# Shaping a nanobody against the toxin HicA

The target is HicA, the toxin of a bacterial toxin–antitoxin pair. The site covers part of its N-terminal helix, the end of its last helix, the tail that follows and a nearby loop.

Target sequence: MNGLLERARNNPQSFTFRELQQLAEKAGFRLRRIRGSHHVYSRKGVVEIINLQPKGRMAKPYQVRQVVGLIDKYGLLKEK

Starting nanobody: QVQLVESGGGSVQAGGSLRLSCVASGDTSSIKSYGWFRQAPGKEREGVAALNTRSGYTYYADSVKGRFTVSLDNAKNTVYLQMNSLKPEDTALYYCAARTRMGYLSLRAERYDYWGQGTQVTVSA

Computed backbone of the complex, before any changes:
């Protein structure tokens, strides 16, 4: 998982939508609803709501950066 | 620049409790997380607990989980380590550390930018 986060930081354009969903879910975000193509996620203890929308099979790079930003802001992934 | 000063160390018998304090001064608004570390004689320094200043999220080494609690009083720029059910193997020099970059909630010492001088904890059988 730490490798996936590092790739998200360094190369957000490389992410598929599924990979972005996996990263969000590993960080504790849960899918709450789908509205059209919008997949809405939230997590207890995080004020922000994440709205993810695919571009074909790919994630949108700015959404990858948004998820990474929340992970780092709140320390949502742990490192032994 | 950030300065960290630990206090509250001492000697207790096994099963006892101690509360360590770490007062931060200087550019404290830059601190993104705090960590507590310890080093026993003949052992490598190890991460004990970490706390993210924005979320309040905590992370503990397996050896102290359920016994130790890290907390933060932002108004006083003071981070605490409440140590309960102490064991002789908890004997060590305890350090407070501060990280000024966002990222993982980490028990790795190399992630931390500023360090205190340490406070000794001794637990007798």
């Amino acid at each position: 998982m730490n490798g996936l986060l590092e790739r998200a930081r360094n190369n957000p354009q490389s992410f598929t939508f599924r990979e972005l969903q996996q990263l969000a879910e590993k960080a504790g975000f849960r899918l709450r609803r789908i509205r059209g193509s919008h997949h809405v996620y939230s997590r207890k203890g995080v004020v922000e709501i994440i709205n993810l929308q695919p571009k074909g099979r790919m994630a949108k790079p700015y959404q990858v950066r948004q998820v990474v930003g929340l992970i780092d802001k709140y320390g949502l992934l742990k490192e032994k | 620049q950030v300065q960290l000063v630990e206090s509250g160390g001492g000697s207790v018998q096994a099963g006892g409790s101690l509360r360590l304090s770490c007062v931060a001064s200087g550019d404290t608004s830059s601190i993104k997380s705090y960590g507590w570390f310890r080093q026993a004689p003949g052992k490598e320094r190890e991460g004990v607990a970490a706390l993210n200043t924005r979320s309040g999220y905590t992370y503990y080494a397996d050896s102290v989980k359920g016994r130790f609690t890290v907390s933060l009083d932002n108004a006083k720029n003071t981070v605490y380590l409440q140590m309960n059910s102490l064991k002789p193997e908890d004997t060590a020099l305890y350090y407070c550390a501060a990280r000024t970059r966002m990222g993982y909630l980490s028990l790795r010492a190399e992630r931390y930018d500023y360090w205190g001088q340490g406070t000794q904890v001794t637990v007798s059988a």

Residues are numbered sequentially along each chain, not by an antibody scheme. At the start, the nanobody's CDR2 loop meets target Arg43, Lys73, Tyr74 and the tail, while CDR3 runs along the tail and reaches the N-terminal helix. Structures and effects are computed, not measured: each effect rests on how a structure prediction model rates the interface.

## 1. What does Leu105→Phe do?

The modelled interaction gets much weaker. In CDR3, Leu105 rests against target Gly75, and its backbone hydrogen-bonds to the backbone of target Leu77 and Glu79. The variant cannot be placed reliably, so its contacts are unknown, but a rigid ring may disturb this pairing.

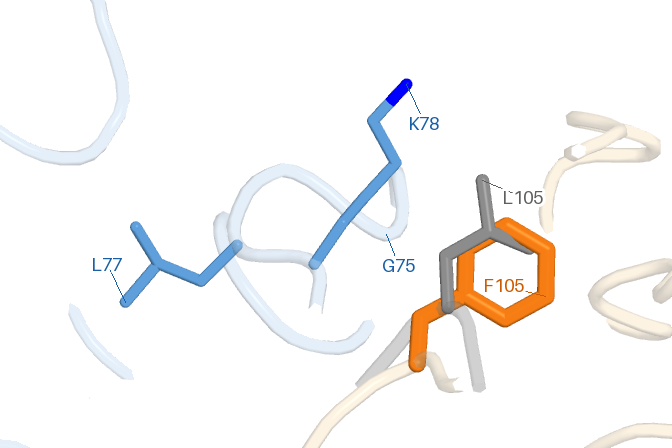
Leu105→Phe beside target Gly75, Leu77 and Lys78, with the old side chain gray, the new one orange and target residues blue. These views use one predicted model apiece and draw its polar contacts as dashes; the description keeps to bonds found in a majority of the models.

## 2. How does Tyr59→Trp fare?

The predicted effect is negative. Tyr59 in CDR2 lies against target Lys78, Glu79 and Lys80. With tryptophan, no dependable arrangement emerges; perhaps the larger ring fits poorly along the tail.

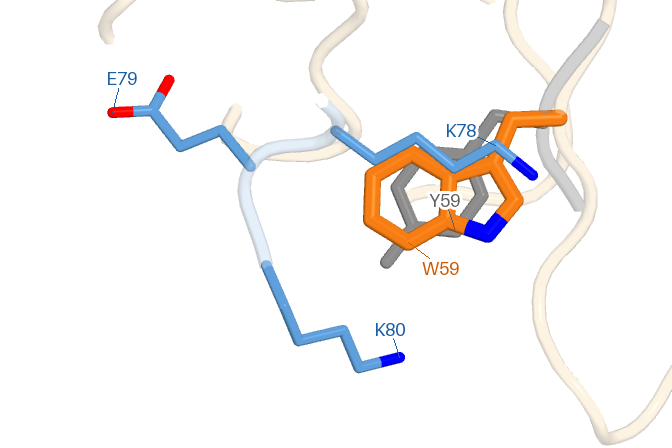
Tyr59→Trp beside target Lys78, Glu79 and Lys80.

## 3. What follows from Asn52→Leu?

This mutation is predicted to diminish binding sharply. Asn52 in CDR2 hydrogen-bonds to the backbone of target Lys73 and touches target Tyr74. Leucine is similar in size but cannot make that bond, which may be why the variant's placement is uncertain.

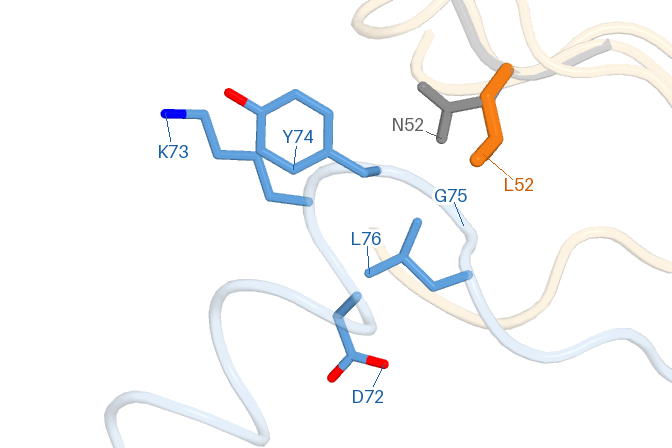
Asn52→Leu, laid onto the earlier pose, near target Lys73 and Tyr74.

## 4. What happens with Ser55→Thr?

The predicted effect is strongly negative. Ser55 in CDR2 sits against target Tyr74 and hydrogen-bonds to its backbone. Threonine keeps the hydroxyl, so its added methyl group may crowd the spot, although the modelled complex is too uncertain to confirm this.

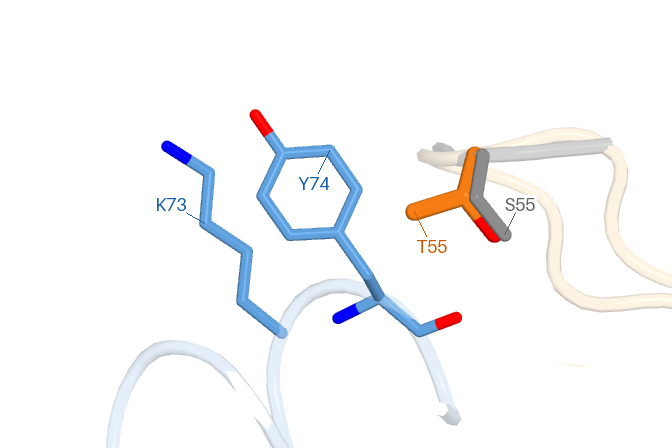
Ser55→Thr, overlaid on the earlier pose, near target Lys73 and Tyr74.

## 5. What does Tyr59→Asp do?

Predicted binding stays about the same. The binder trades a ring lying along the tail for a salt bridge to target Lys78. Elsewhere, binder Leu107 loses its backbone hydrogen bond to target Glu79, and binder Arg108 no longer rests on target Lys80. Gains and losses may cancel, and Tyr59 stays.

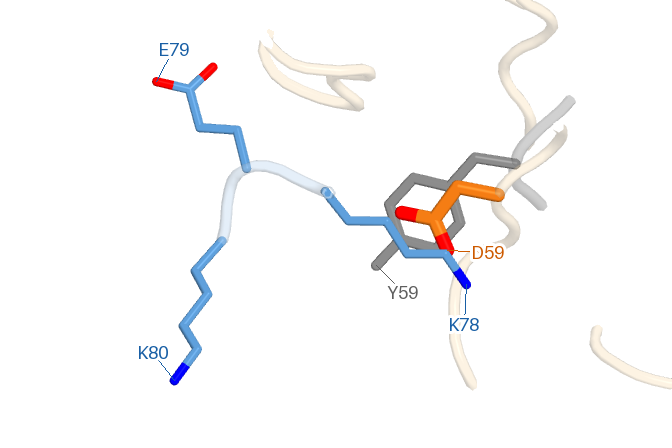
Tyr59→Asp beside target Lys78, Glu79 and Lys80.

## 6. How does Arg108→Asp fare?

The modelled interaction becomes far weaker. Arg108 in CDR3 forms a salt bridge with target Glu79 and a hydrogen bond to the backbone of target Lys80. The variant has no trustworthy pose, but a negative charge here probably replaces attraction with repulsion.

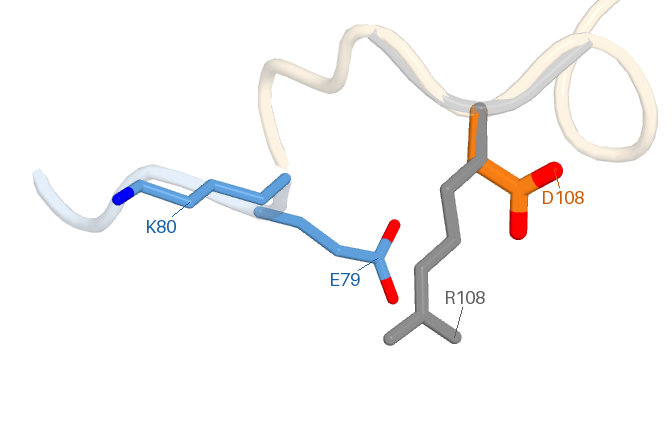
Arg108→Asp, laid onto the earlier pose, near target Glu79 and Lys80.

## 7. What comes of Leu105→Val?

Valine is predicted to diminish binding greatly. The binder's position becomes uncertain, and with it the backbone pairing to target Leu77 and Glu79. Since both a smaller and a larger hydrophobic residue do poorly, leucine's particular shape seems to matter.

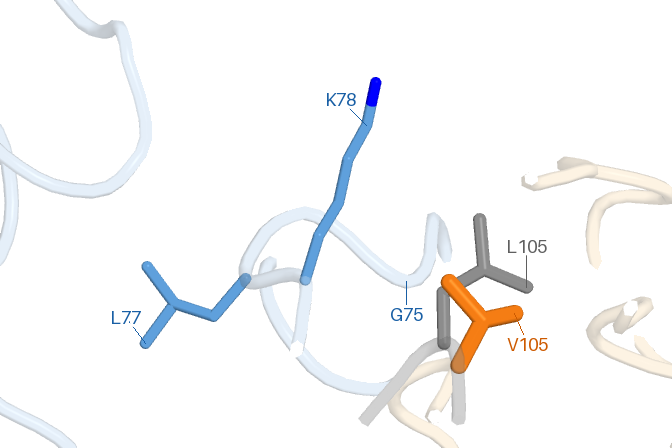
Leu105→Val beside target Gly75, Leu77 and Lys78.

## 8. What is the effect of Arg111→Gly?

The predicted effect is large and negative. Arg111 in CDR3 supplies another salt bridge to target Glu79. Glycine removes the charge and may also loosen the loop; without a reliable structure, these causes cannot be separated.

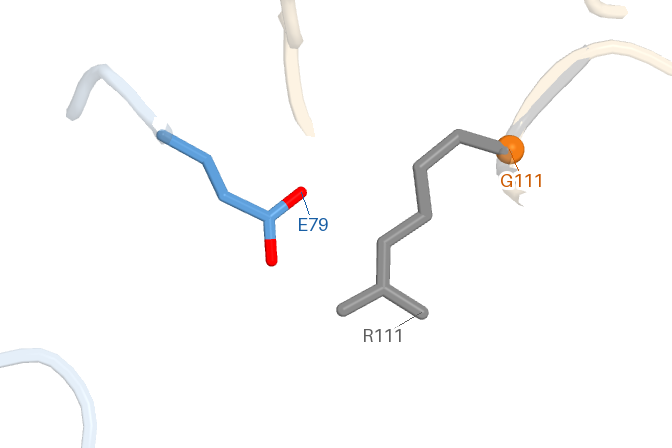
Arg111→Gly, overlaid on the earlier pose, near target Glu79.

## 9. What happens with Asn52→Gly?

The modelled interaction gets much weaker, and the binder finds no clear position. Like leucine, glycine has no side-chain amide to offer the backbone of target Lys73, which suggests that this hydrogen bond matters. The starting nanobody remains the best design so far.

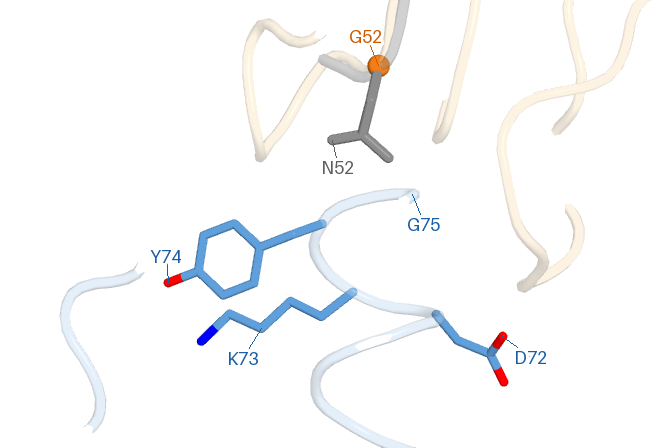
Asn52→Gly, laid onto the earlier pose, near target Lys73 and Tyr74.

## 10. How does Tyr57→Phe fare?

The mutation is predicted to boost binding greatly, making this variant the best design so far. Tyr57 in CDR2 lies against target Arg43 and Leu76 and hydrogen-bonds to the arginine. Phenylalanine keeps both neighbours and loses the bond, so the contacts alone do not explain the gain. Possibly the hydroxyl costs more to strip of water than its bond repays.

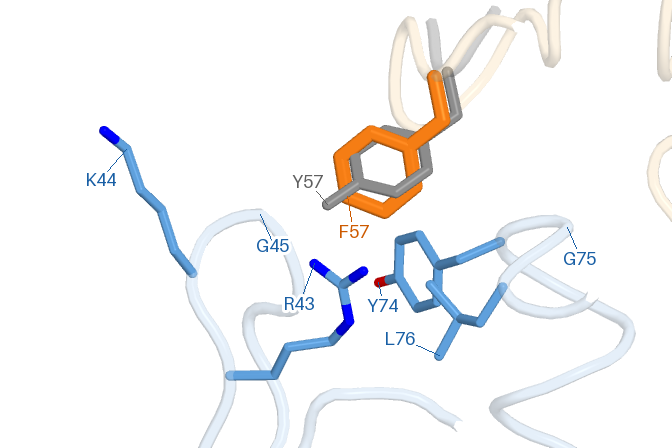
Tyr57→Phe beside target Arg43, Tyr74 and Leu76.

## 11. What does Arg54→Ile do?

The modelled interaction gets stronger, and the mutation is carried forward. Arg54 in CDR2 touches target Lys73 and Tyr74, bringing its positive charge close to the lysine's. Isoleucine keeps both contacts without the charge, so relief from repulsion is a likely explanation.

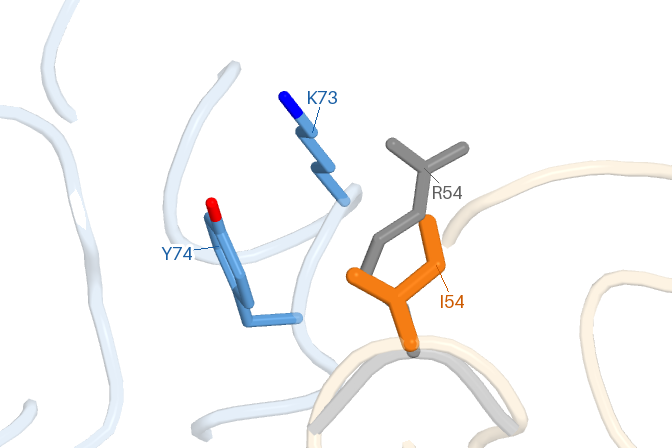
Arg54→Ile beside target Lys73 and Tyr74.

## 12. What follows from Met102→Tyr?

The predicted effect is positive, so Tyr102 joins Phe57 and Ile54 in the best design so far. Both the old and new CDR3 side chains lie against target Asp72 and Lys73. The unchanged partners leave the gain unexplained, though a flat ring may cover the helix end better than flexible methionine.

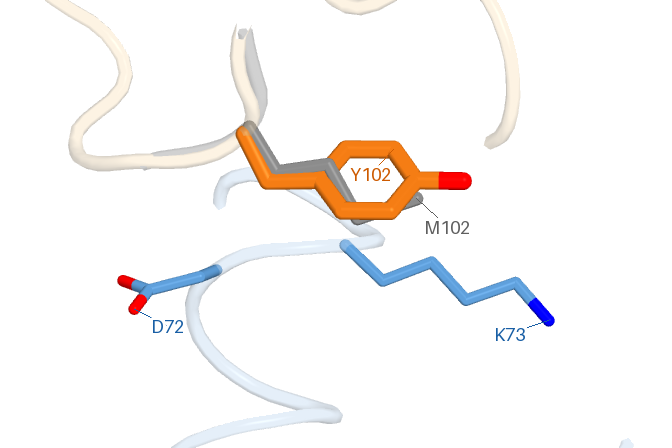
Met102→Tyr beside target Asp72 and Lys73.

## 13. What comes of Phe57→Ser?

Serine is predicted to diminish binding, so Phe57 stays. Where the ring rests on target Arg43 and Leu76, serine only grazes target Tyr74 and Gly75. The loss of nonpolar contact probably outweighs a new contact between binder Leu105 and target Lys78.

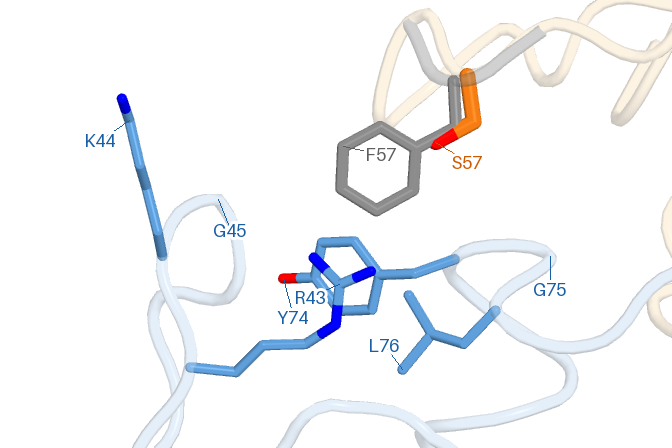
Phe57→Ser beside target Arg43, Tyr74, Gly75 and Leu76.

## 14. What happens with Asn52→Asp + Ile54→Phe?

The modelled interaction becomes far weaker, and neither mutation is kept. Aspartate cannot donate asparagine's hydrogen bond to the backbone of target Lys73, and phenylalanine may be too bulky against target Lys73 and Tyr74. The variant cannot be placed with confidence, and either mutation or both could be responsible.

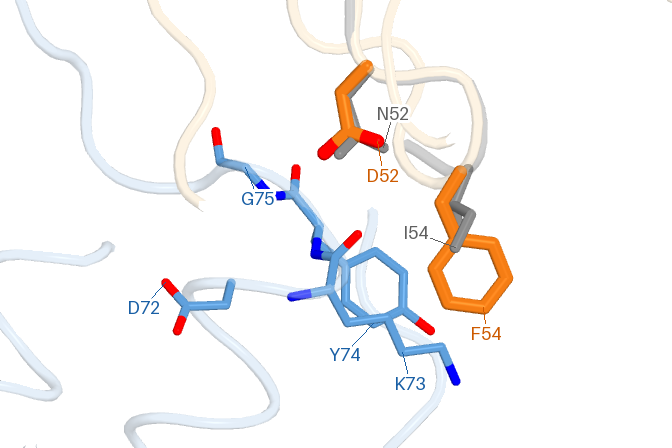
Asn52→Asp + Ile54→Phe, overlaid on the earlier pose, near target Lys73 and Tyr74.

## 15. How does Gly56→Arg + Phe57→Leu fare?

The pair is predicted to boost binding, and both mutations enter the best design so far. Binder position 56 makes no lasting contact with the target as either glycine or arginine. Leu57 keeps the ring's contact with target Leu76 but not with target Arg43. Leucine against leucine is a plausible hydrophobic match, and the new arginine might influence the loop's shape, but neither mutation can be credited alone.

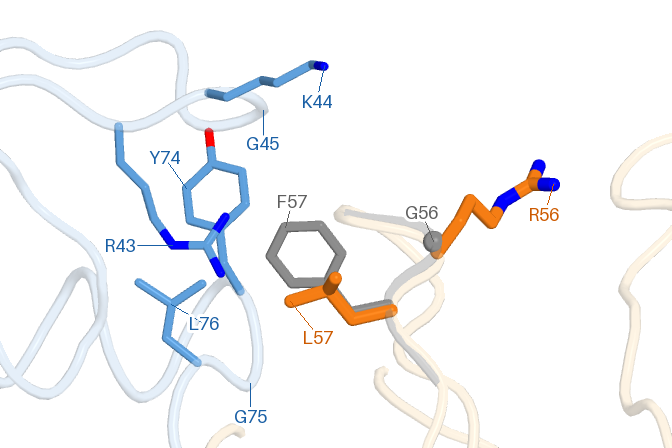
Gly56→Arg + Phe57→Leu near target Arg43, Tyr74 and Leu76.

## 16. What is the effect of Ser55→Ala?

The predicted effect is negative, and Ser55 stays. Alanine still touches target Tyr74 but cannot hydrogen-bond to its backbone. That bond appears to be worth more than the contact binder Tyr59 gains with target Glu79.

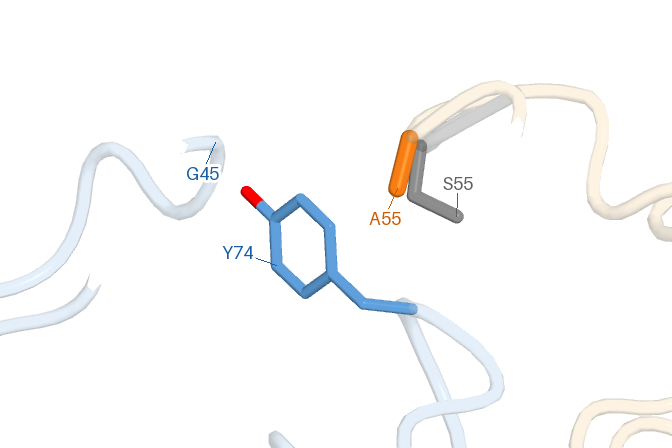
Ser55→Ala beside target Gly45 and Tyr74.

## 17. What does Leu57→Asn do?

The modelled interaction gets weaker, so Leu57 is retained. Asparagine exchanges the contact with target Leu76 for a hydrogen bond to the backbone of target Gly75. The backbone of binder Thr58 also gains a bond to target Lys78, and binder Tyr59 touches target Glu79. As with serine here, new contacts seem not to make up for losing the hydrophobic one.

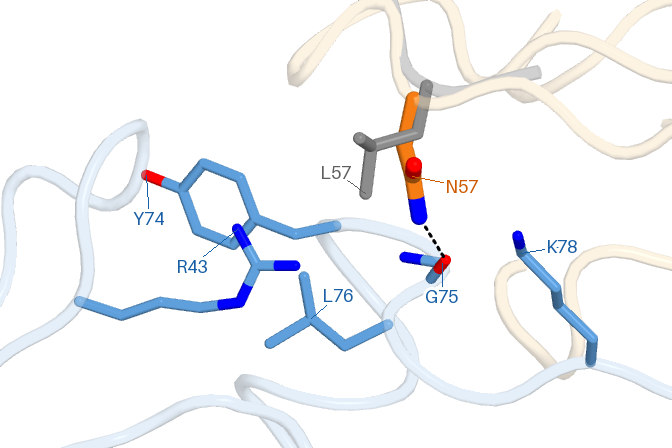
Leu57→Asn beside target Gly75, Leu76 and Lys78.

## 18. What follows from Ser55→Val + Arg108→Tyr?

The predicted effect is strongly negative, and the pair is dropped. Val55 lacks serine's hydrogen bond to target Tyr74 and sits instead against target Arg43, Gly45 and Leu76. Tyr108 still touches target Glu79 and Lys80 but forms no salt bridge.

CDR2 appears to slide. Its Asn52 leaves target Lys73 and Tyr74 for the backbone of Gly75, its Ile54 loses target Lys73, and its Leu57 and Thr58 reach target Lys78. Both mutations remove a polar contact, and their shares of the loss are unknown.

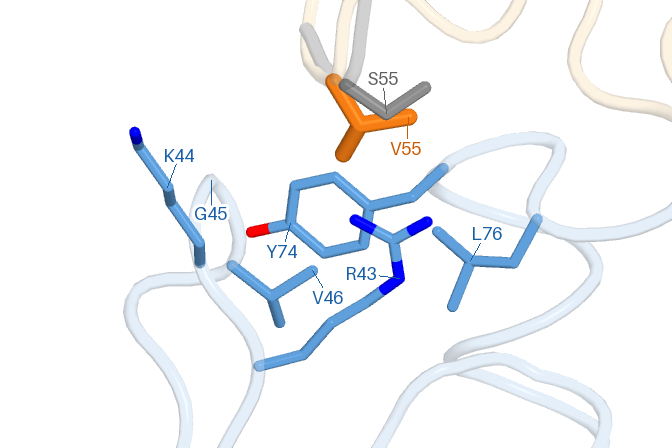
Ser55→Val, with the old binder laid onto the new pose, near target Arg43, Gly45, Tyr74 and Leu76.

## The resulting design

The best design overall is variant 15, which carries Arg54→Ile + Gly56→Arg + Tyr57→Leu + Met102→Tyr. Its modelled interaction is much stronger than the starting nanobody's, and its interface is predicted with confidence.

Final nanobody: QVQLVESGGGSVQAGGSLRLSCVASGDTSSIKSYGWFRQAPGKEREGVAALNTISRLTYYADSVKGRFTVSLDNAKNTVYLQMNSLKPEDTALYYCAARTRYGYLSLRAERYDYWGQGTQVTVSA

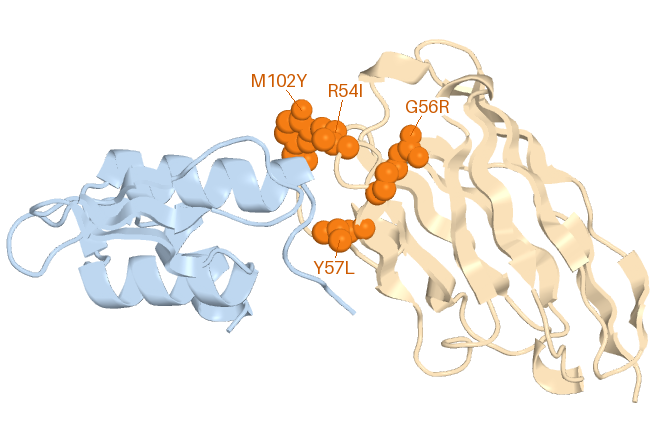
The whole final complex, with HicA pale blue, the nanobody pale orange and the side chains that differ from the start as orange spheres.

## What HicA wants from a binder

The predictions favor a CDR3 that pairs with the target's tail, backbone to backbone, through binder Leu105 and Leu107. They also favor positive side chains at binder positions 108 and 111, which join Ser106 in holding target Glu79. Binder Tyr104 reaches the N-terminal helix and framework Asp62 forms a salt bridge with target Lys80, though no variant tests either.

In CDR2, the predictions favor small hydrogen-bond donors, Asn52 and Ser55, facing the backbone of target Lys73 and Tyr74. Beside them, nonpolar side chains do best: isoleucine at 54, and leucine or phenylalanine at 57 against target Leu76. Tyrosine is preferred over methionine at CDR3 position 102, while binder position 59 tolerates tyrosine or aspartate.

On the binder, the predictions argue against phenylalanine or valine at 105, tryptophan at 59, a branched residue at 55, a positive charge at 54 and a polar side chain at 57. They also argue against giving up Asn52 or either arginine facing target Glu79.